The starting design is a 114-residue nanobody, and its target is a glucosamine/galactosamine-6-phosphate isomerase domain-containing protein from an unclassified Pseudomonas. Every structure here is computed, and each verdict on binding comes from a prediction, not a measurement. Residues are numbered sequentially along each chain, with no antibody numbering scheme.

Target: MAKARFLGLYSAAANLEEAALQADSLLAELPGIDVLVLGMGDDGHTASLFPNSPNLAEALKVDGTRRCWPMLAPSVPHQRLSMSRALLASARNSLLSISGQSKLTTLSAALAGDAVAEMPIRAFLQTPLEIYWCP

Starting nanobody: QVQLVETGGGLVQPGGSLRLSCTASGFTFSLYFMTWYRQAPGKQRELVAVISSRSSFTNYTDSVRGRFTISRDNTKNMVYLQMNSLKPEDTAVYYCNVGRNGSWGQGTQVTVSS

The two are predicted to dock like this:
């Protein structure tokens, strides 16, 4: 019986850039994503695709080949890694799991506009997305 | 594939009321937030209202808050927009959607004119 493997993106690399490249190589070896479960921040970020991160434009490329990018979060820990939009969007089934009233306000704001870099969750709202919300 | 059919538009005098309906198919309706958008001539499509999958959350653009009510019936795969106290500024083609999906229906015309 195959046991489930639990793989974190972060590694014991010398710096964040090296950790991202190691994660990218690891992700390249995985089969396709069957199920993607996303969260969302109050700023509309998802995964670690944060607004105003220096690498965000590259990470949001629809046809990008790189699978993991260093990101800069506004909260601790500021150094993050994120899977790219292209990788995440390739999932066969996607759902958004969010909780609390503030997230419903954020979701409504995301639905009101189209600029993906301002609220990265918008990249996943442009196709049908199952959304689970609890108080 | 997602299919959305809007009905219930028409010509109405200022202060009047209309109820729009949207029939949805091609997806599991009860799992998704539904939205209404509108587009006036020469303007961009704008969000009007949103309703959560179980109707526990609704929101409205400021210009319609208190006058419009979004609702849904998950047993019939339908979403509704009750529009009261209509103003000439509400004249537009109205569209329902699954969030902000790229698949739009034909919409239904609402015209508020004296």
């Amino acid at each position: 019986m195959a046991k489930a493997r639990f793989l974190g993106l972060y590694s014991a690399a010398a710096n964040l850039e090296e950790a991202a490249l190691q994660a990218d190589s690891l992700l390249a070896e995985l089969p396709g994503i069957d199920v993607l479960v996303l969260g969302m921040g109050d700023d509309g970020h998802t995964a670690s695709l944060f607004p105003n991160s220096p690498n965000l434009a590259e990470a949001l490329k629809v046809d990008g080949t790189r699978r993991c990018w260093p990101m800069l979060a506004p909260s601790v820990p500021h150094q993050r890694l994120s899977m790219s939009r292209a990788l995440l969007a390739s999932a066969r089934n996607s759902l958004l799991s969010i909780s609390g009233q503030s997230k419903l306000t954020t979701l409504s704001a995301a639905l009101a506009g189209d600029a993906v870099a301002e609220m990265p969750i918008r990249a996943f709202l442009q196709t049908p997305l199952e959304i689970y919300w609890c108080p | 594939q997602v299919q959305l059919v809007e009905t219930g538009g028409g010509l109405v005098q200022p202060g009047g009321s209309l109820r729009l309906s949207c029939t949805a198919s091609g997806f599991t309706f009860s799992l998704y937030f539904m939205t209404w958008y509108r587009q006036a001539p020469g303007k961009q499509r704008e969000l009007v209202a949103v309703i959560s999958s179980r109707s526990s959350f609704t929101n409205y653009t400021d210009s319609v808050r208190g006058r419009f009510t979004i609702s849904r019936d998950n047993t019939k795969n339908m979403v509704y927009l009750q529009m009261n106290s209509l103003k000439p500024e509400d004249t537009a083609v109205y569209y329902c959607n699954v969030g902000r999906n790229g698949s739009w229906g034909q919409g239904t015309q609402v015209t508020v004119s004296s």

The nanobody sits across a helix, a loop and a strand near the target's C-terminus. In CDR1, L31 and Y32 lie along the target's P128 to E130, while F33 reaches its L104, L107 and I131. In CDR2, F57 also meets the target's L104, and N59 hydrogen-bonds to its S108.

Framework residue Y37 hydrogen-bonds to the backbone of the target's L111, and L47 rests against its A112. In CDR3, R100 leans on the target's L111 and forms a salt bridge with its D114, and N101 touches its P128. This design is the first baseline, the best so far against which a variant is judged.

## Aromatics at 32 and 56

What happens to predicted affinity with Y32→F and S56→W? It falls, and the baseline stays.

Y32 in CDR1 lies against the target's P128, L129 and E130, while S56 in CDR2 only grazes its W133. One edit removes a hydroxyl, and the other puts a bulky ring system in place of a small polar group. The variant has no reliable pose, so we cannot tell which edit does the damage.

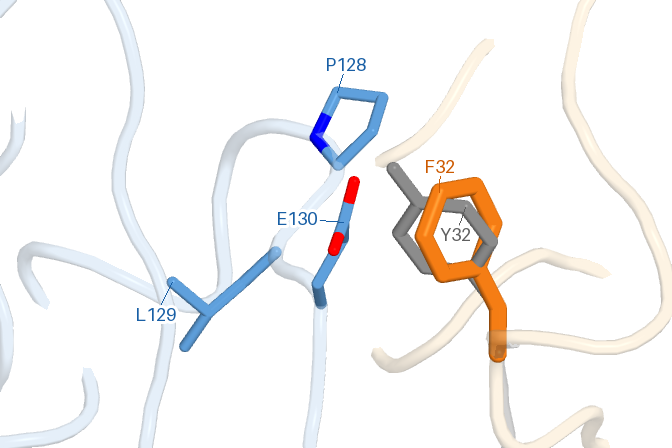
Y32→F laid onto the baseline pose, with the old side chain in gray, the new one in orange and the target's P128, L129 and E130 in blue. Here and below, any dashes link polar atoms that lie close in one sampled model; only those that persist from model to model count as bonds in the text.

## Hydrophobic side chains at 56 and 100

Is a variant with S56→M and R100→F predicted to outperform the baseline? No, it does far worse.

R100 offers a long stem to the target's L111 and a positive tip to its D114. Phenylalanine might suit the leucine but cannot form the salt bridge. That is a plausible cost, although S56 changes too and no convincing pose emerges to separate the effects.

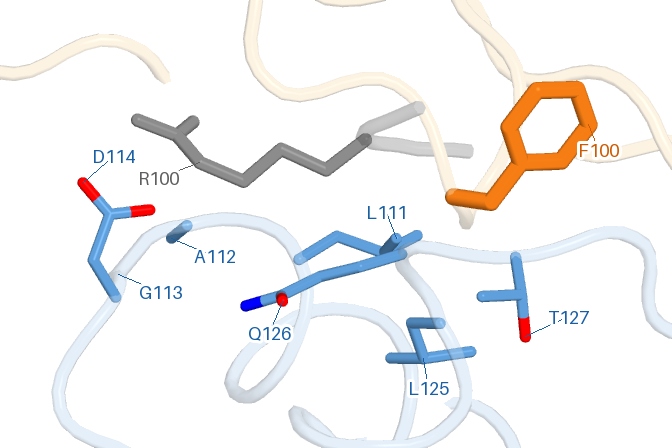
R100→F near the target's L111 to D114 and L125 to T127.

## Asparagine at 50

Does V50→N make the nanobody a weaker binder in the model? Yes, much weaker.

V50 in CDR2 makes only glancing contact with the target's S108 and L111, yet with asparagine the complex cannot be placed with confidence. A polar amide may be a poor neighbor for the leucine, or the valine may help support the nanobody's own binding face.

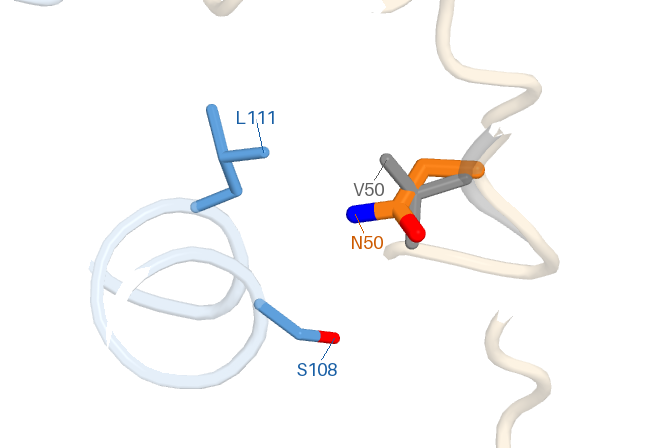
V50→N laid onto the baseline pose, beside the target's S108 and L111.

## Smaller residues at 55 and 101

How does predicted affinity respond to S55→G and N101→S? It rises, and this variant becomes the baseline.

Position 55 in CDR2 has no lasting contact with the target as either serine or glycine. In CDR3, N101 touches the target's P128, whereas S101 fits against both T127 and P128 and makes a backbone-to-backbone hydrogen bond with L125. The binder's V98 also gains contact with the target's P128, and R100 with its G113.

The smaller serine probably lets CDR3 settle closer to the target's loop. Glycine could also help by changing how CDR2 bends, so the credit belongs to the pair.

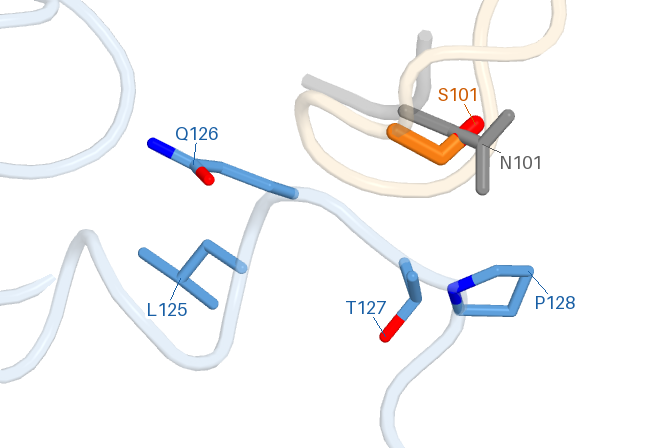
N101→S beside the target's L125, Q126, T127 and P128.

## Glutamine at 32

Can Y32→Q beat the new baseline in predicted binding? No, it falls far short.

Tyrosine covers the target's P128, L129 and E130. Glutamine trades that for a hydrogen bond to the L129 backbone, while the binder's V2 and F27 come into contact with the target's P128. The new contacts apparently cannot replace a broad ring lying against this stretch.

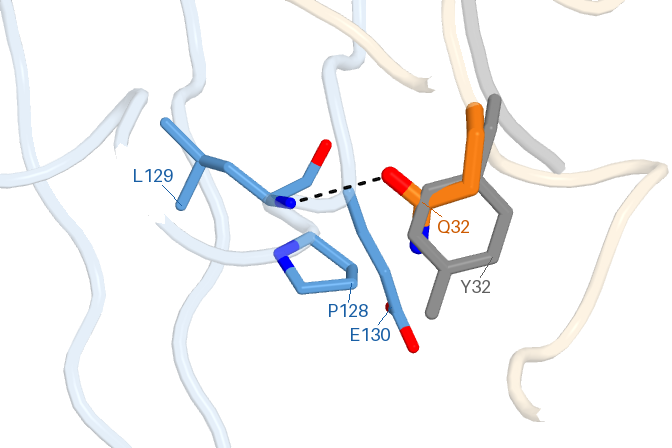
Y32→Q next to the target's P128, L129 and E130.

## Threonine at 34

Is M34→T expected to weaken binding? Yes, by a wide margin.

M34 in CDR1 has no consistent contact with the target, and the variant gives no dependable pose, so contacts do not explain the result. This position usually points into a nanobody's core, where a shorter, more polar side chain might unsettle the loop above it.

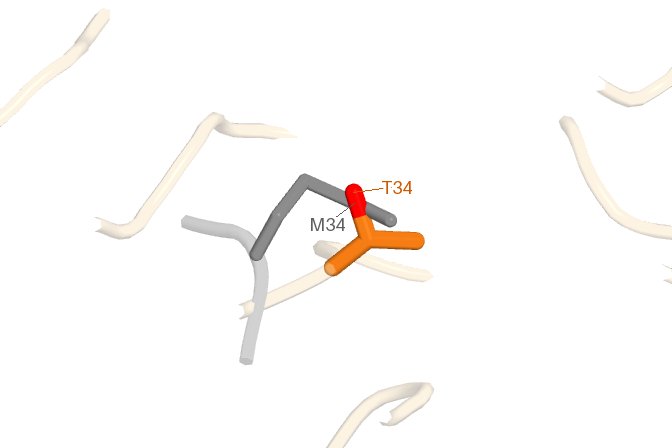
M34→T, with no target residue near enough to be drawn.

## Valine at 101

Where does S101→V take predicted affinity? Sharply down.

S101 nestles against the target's T127 and P128, with its backbone bonded to L125. With valine, no trustworthy pose is found. Valine has the same backbone groups, but its branched, nonpolar side chain may prevent the close approach that serine allows. The looser contact of the original, larger asparagine fits that reading.

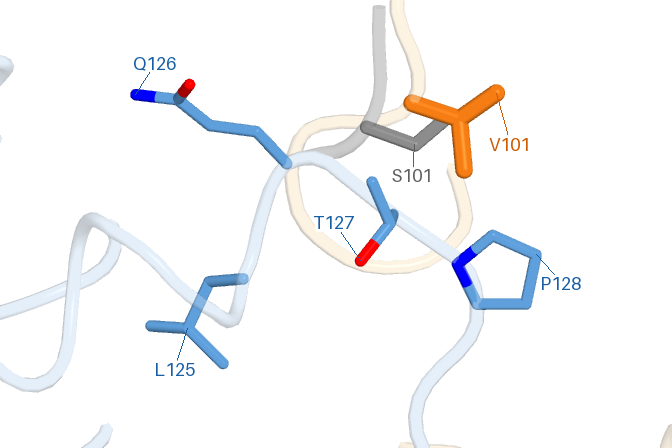
S101→V beside the target's loop from L125 to P128.

## Arginine at 32, methionine at 57

Do Y32→R and F57→M together outdo the baseline? No, their predicted binding is far poorer.

Both edits exchange a ring for a flexible chain, at Y32 along the target's P128 to E130 and at F57 against its L104. Arginine could in principle pair with the target's E130, but there is no reliable pose to show it. Losing the flat surfaces may matter, though the blame cannot be divided.

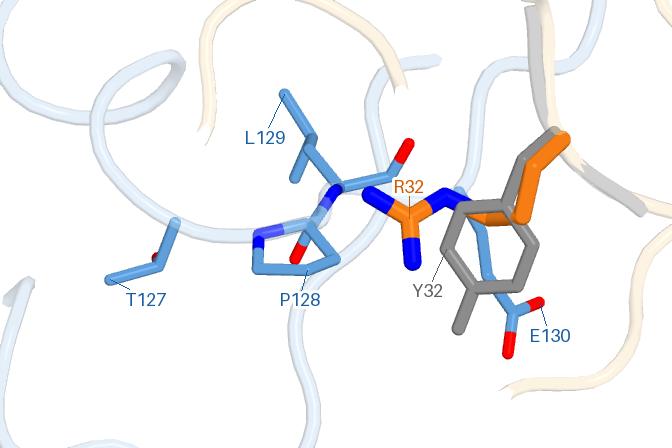
Y32→R laid onto the baseline pose, near the target's T127 to E130.

## Leucine at 33

Does F33→L leave the nanobody a weaker predicted binder? No, it becomes a stronger one, and the edit joins S55→G and N101→S in the baseline.

F33 contacts the target's L104, L107 and I131. L33 meets its L125 and L129 instead, and the pose shifts. The binder's L31 now rests on the target's P128 and forms a backbone-to-backbone hydrogen bond with L129. Y32 gains the target's Q126 while leaving L129 and E130, and L47 leaves its A112.

Leucine keeps the position hydrophobic with less bulk, which seems to let CDR1 seat itself against the target's backbone.

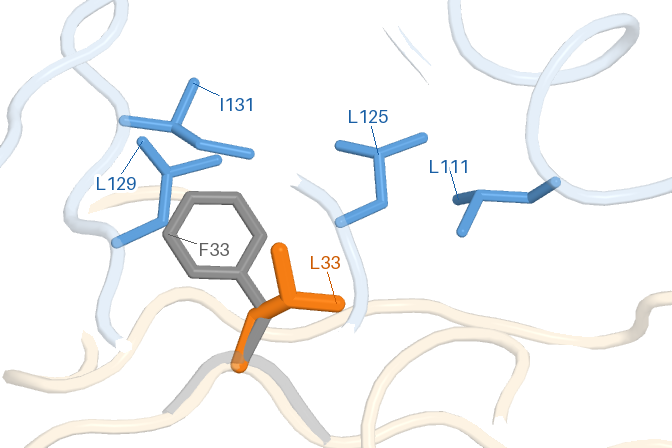
F33→L with the old binder laid onto the new pose, among the target's L111, L125, L129 and I131.

## Lysine at 52

What does S52→K do to predicted affinity? It lowers it steeply.

In the current baseline, S52 in CDR2 hydrogen-bonds to the target's E130. Lysine looks like a natural partner for glutamate, but the variant has no well-defined pose. A likely reason is that a long side chain cannot fit where a short hydroxyl already reaches its partner.

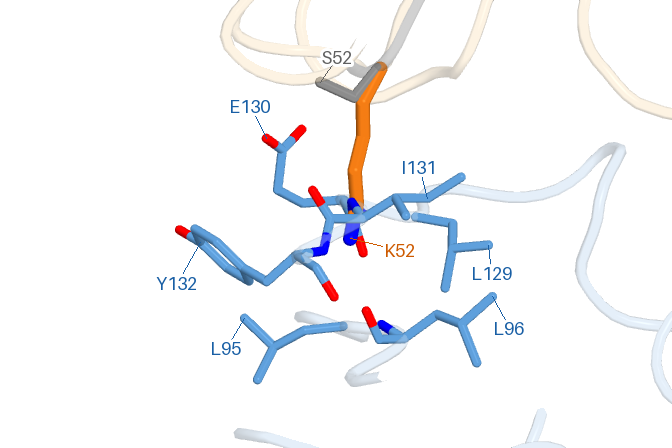
S52→K laid onto the baseline pose, near the target's L95, L96 and L129 to Y132.

## Aromatics at 31 and 99

Does the model rank L31→Y with G99→W above the baseline? No, far below.

L31 lies against the target's P128 and bonds to its L129 backbone, while G99 in CDR3 just brushes its L111 and L125. Large rings could crowd either spot, particularly one that had no side chain. With no credible pose, neither edit can be singled out.

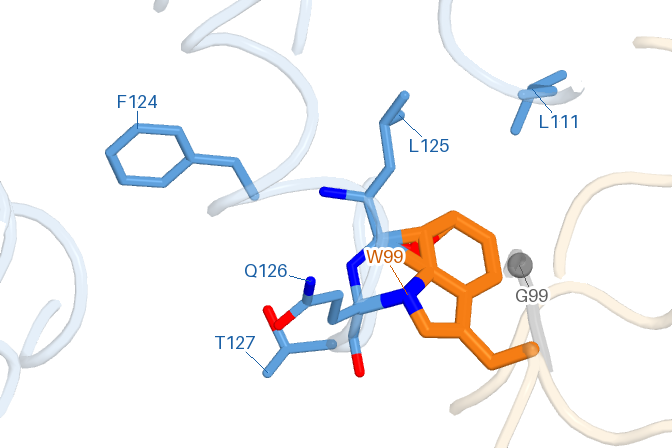
G99→W near the target's L111 and F124 to T127.

## Valine at 33, tyrosine at 52

Is binding predicted to weaken with L33→V and S52→Y? Yes, severely.

Valine may be too short to reach the target's L125 and L129 as L33 does. Tyrosine, like lysine before it, may be too large to replace S52 beside the target's E130. The pose is too uncertain to confirm either idea.

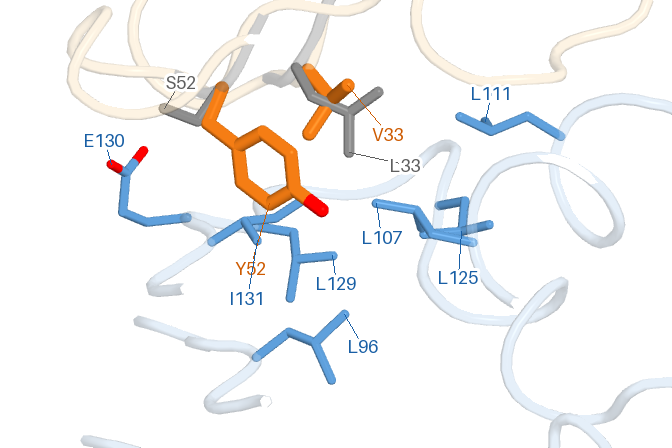
L33→V and S52→Y laid onto the baseline pose, with the target's L107, L111, L125 and L129 to I131 nearby.

## Glutamine at 32, alongside L33

How does Y32→Q affect predicted affinity now that position 33 is leucine? It drops a long way.

Here Y32 spans the target's Q126, T127 and P128. Glutamine keeps P128 and hydrogen-bonds to the L129 backbone, but the pose moves. The binder's L31 loses both that backbone bond and its contact with the target's P128, and L33 loses the target's L125.

L31, L47 and V98 pick up the target's E130, A112 and P128 respectively, without making up the loss. Glutamine fares poorly in both baselines, suggesting that the tyrosine helps hold CDR1 in place.

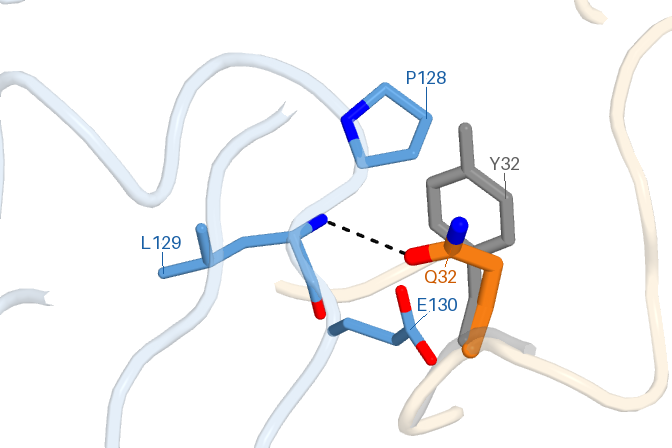
Y32→Q with the old binder laid onto the new pose, beside the target's P128, L129 and E130.

## Glutamate at 99

Is G99→E expected to bind better than the baseline? No, much worse.

Where glycine skims the target's L111 and L125, glutamate presses against L111 and Q126 and brings a negative charge close to D114. The binder's R100 loses its contact with the target's G113 and its hydrogen bond to the A112 backbone, and Y32 loses the target's Q126. R54 gains a hydrogen bond to the target's Y132, evidently too little to compensate.

Charge repulsion probably contributes. Since the variant with uncharged tryptophan here also does badly, lack of room may matter too.

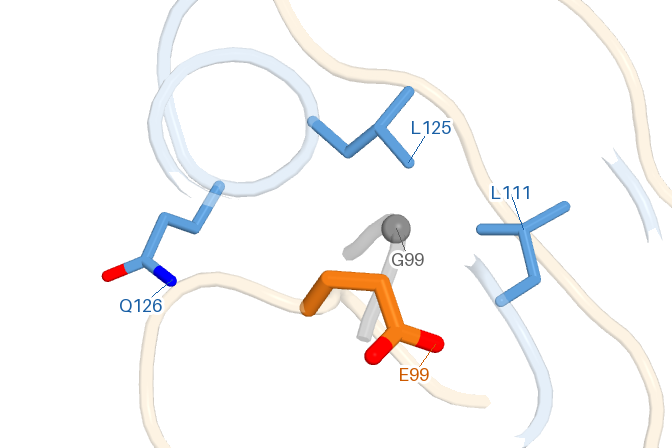
G99→E beside the target's L111, L125 and Q126.

## Asparagine at 31

Does L31→N weaken predicted binding? Yes, it does, and the baseline is kept.

Like leucine, asparagine touches the target's P128 and makes the backbone hydrogen bond with its L129, so the contacts do not account for the difference. Leucine may simply be a better nonpolar partner for the proline ring.

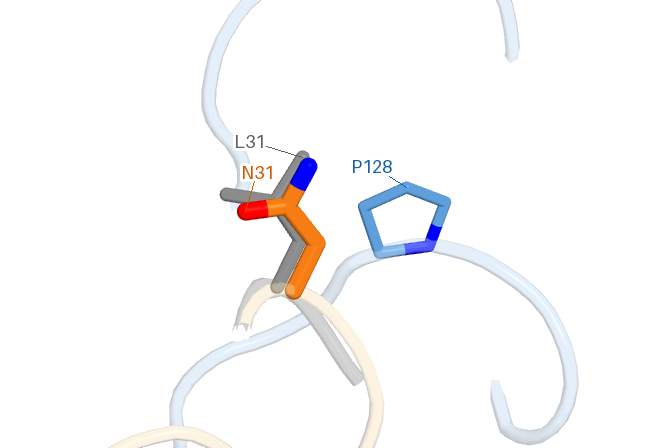
L31→N next to the target's P128.

## The best design and what the target wants

The best design carries F33→L, S55→G and N101→S. It is predicted to bind far better than the start, with a confidently modelled interface.

Final nanobody: QVQLVETGGGLVQPGGSLRLSCTASGFTFSLYLMTWYRQAPGKQRELVAVISSRGSFTNYTDSVRGRFTISRDNTKNMVYLQMNSLKPEDTAVYYCNVGRSGSWGQGTQVTVSS

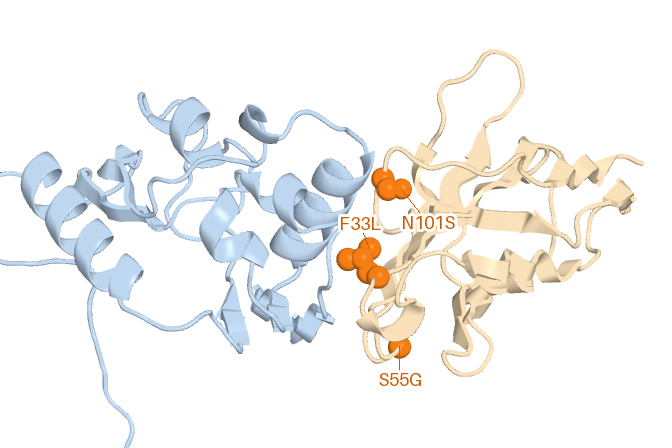
The final complex, with the target in pale blue, the nanobody in pale orange and the side chains that differ from the start as orange spheres.

The predictions favor a close fit between CDR1 and the target's L125 to L129. That means leucine at 31 against the target's P128, with its backbone bonded to L129, tyrosine at 32 along Q126 to P128, and leucine in preference to phenylalanine at 33, against L125 and L129.

On the target's helix, the modelled interface centers on L111. The binder's T35, L47, V50 and R100 surround it, and Y37 bonds to its backbone. F57 supplies a hydrophobic ring for the target's L104, L107, I131 and W133, and N59 hydrogen-bonds to its S108. The target's E130 takes hydrogen bonds from the side chains or backbones of the binder's S52, S53, R54 and S56, and small polar residues appear to suit 52 and 56.

The predictions also favor keeping CDR3 compact, with glycine at 99 and serine at 101, the latter having arrived together with glycine at 55. They argue against long or bulky residues at 52 and 99, negative charge near the target's D114, and amides at 31, 32 or 50. They also favor leaving M34 alone, even though it makes no steady contact with the target.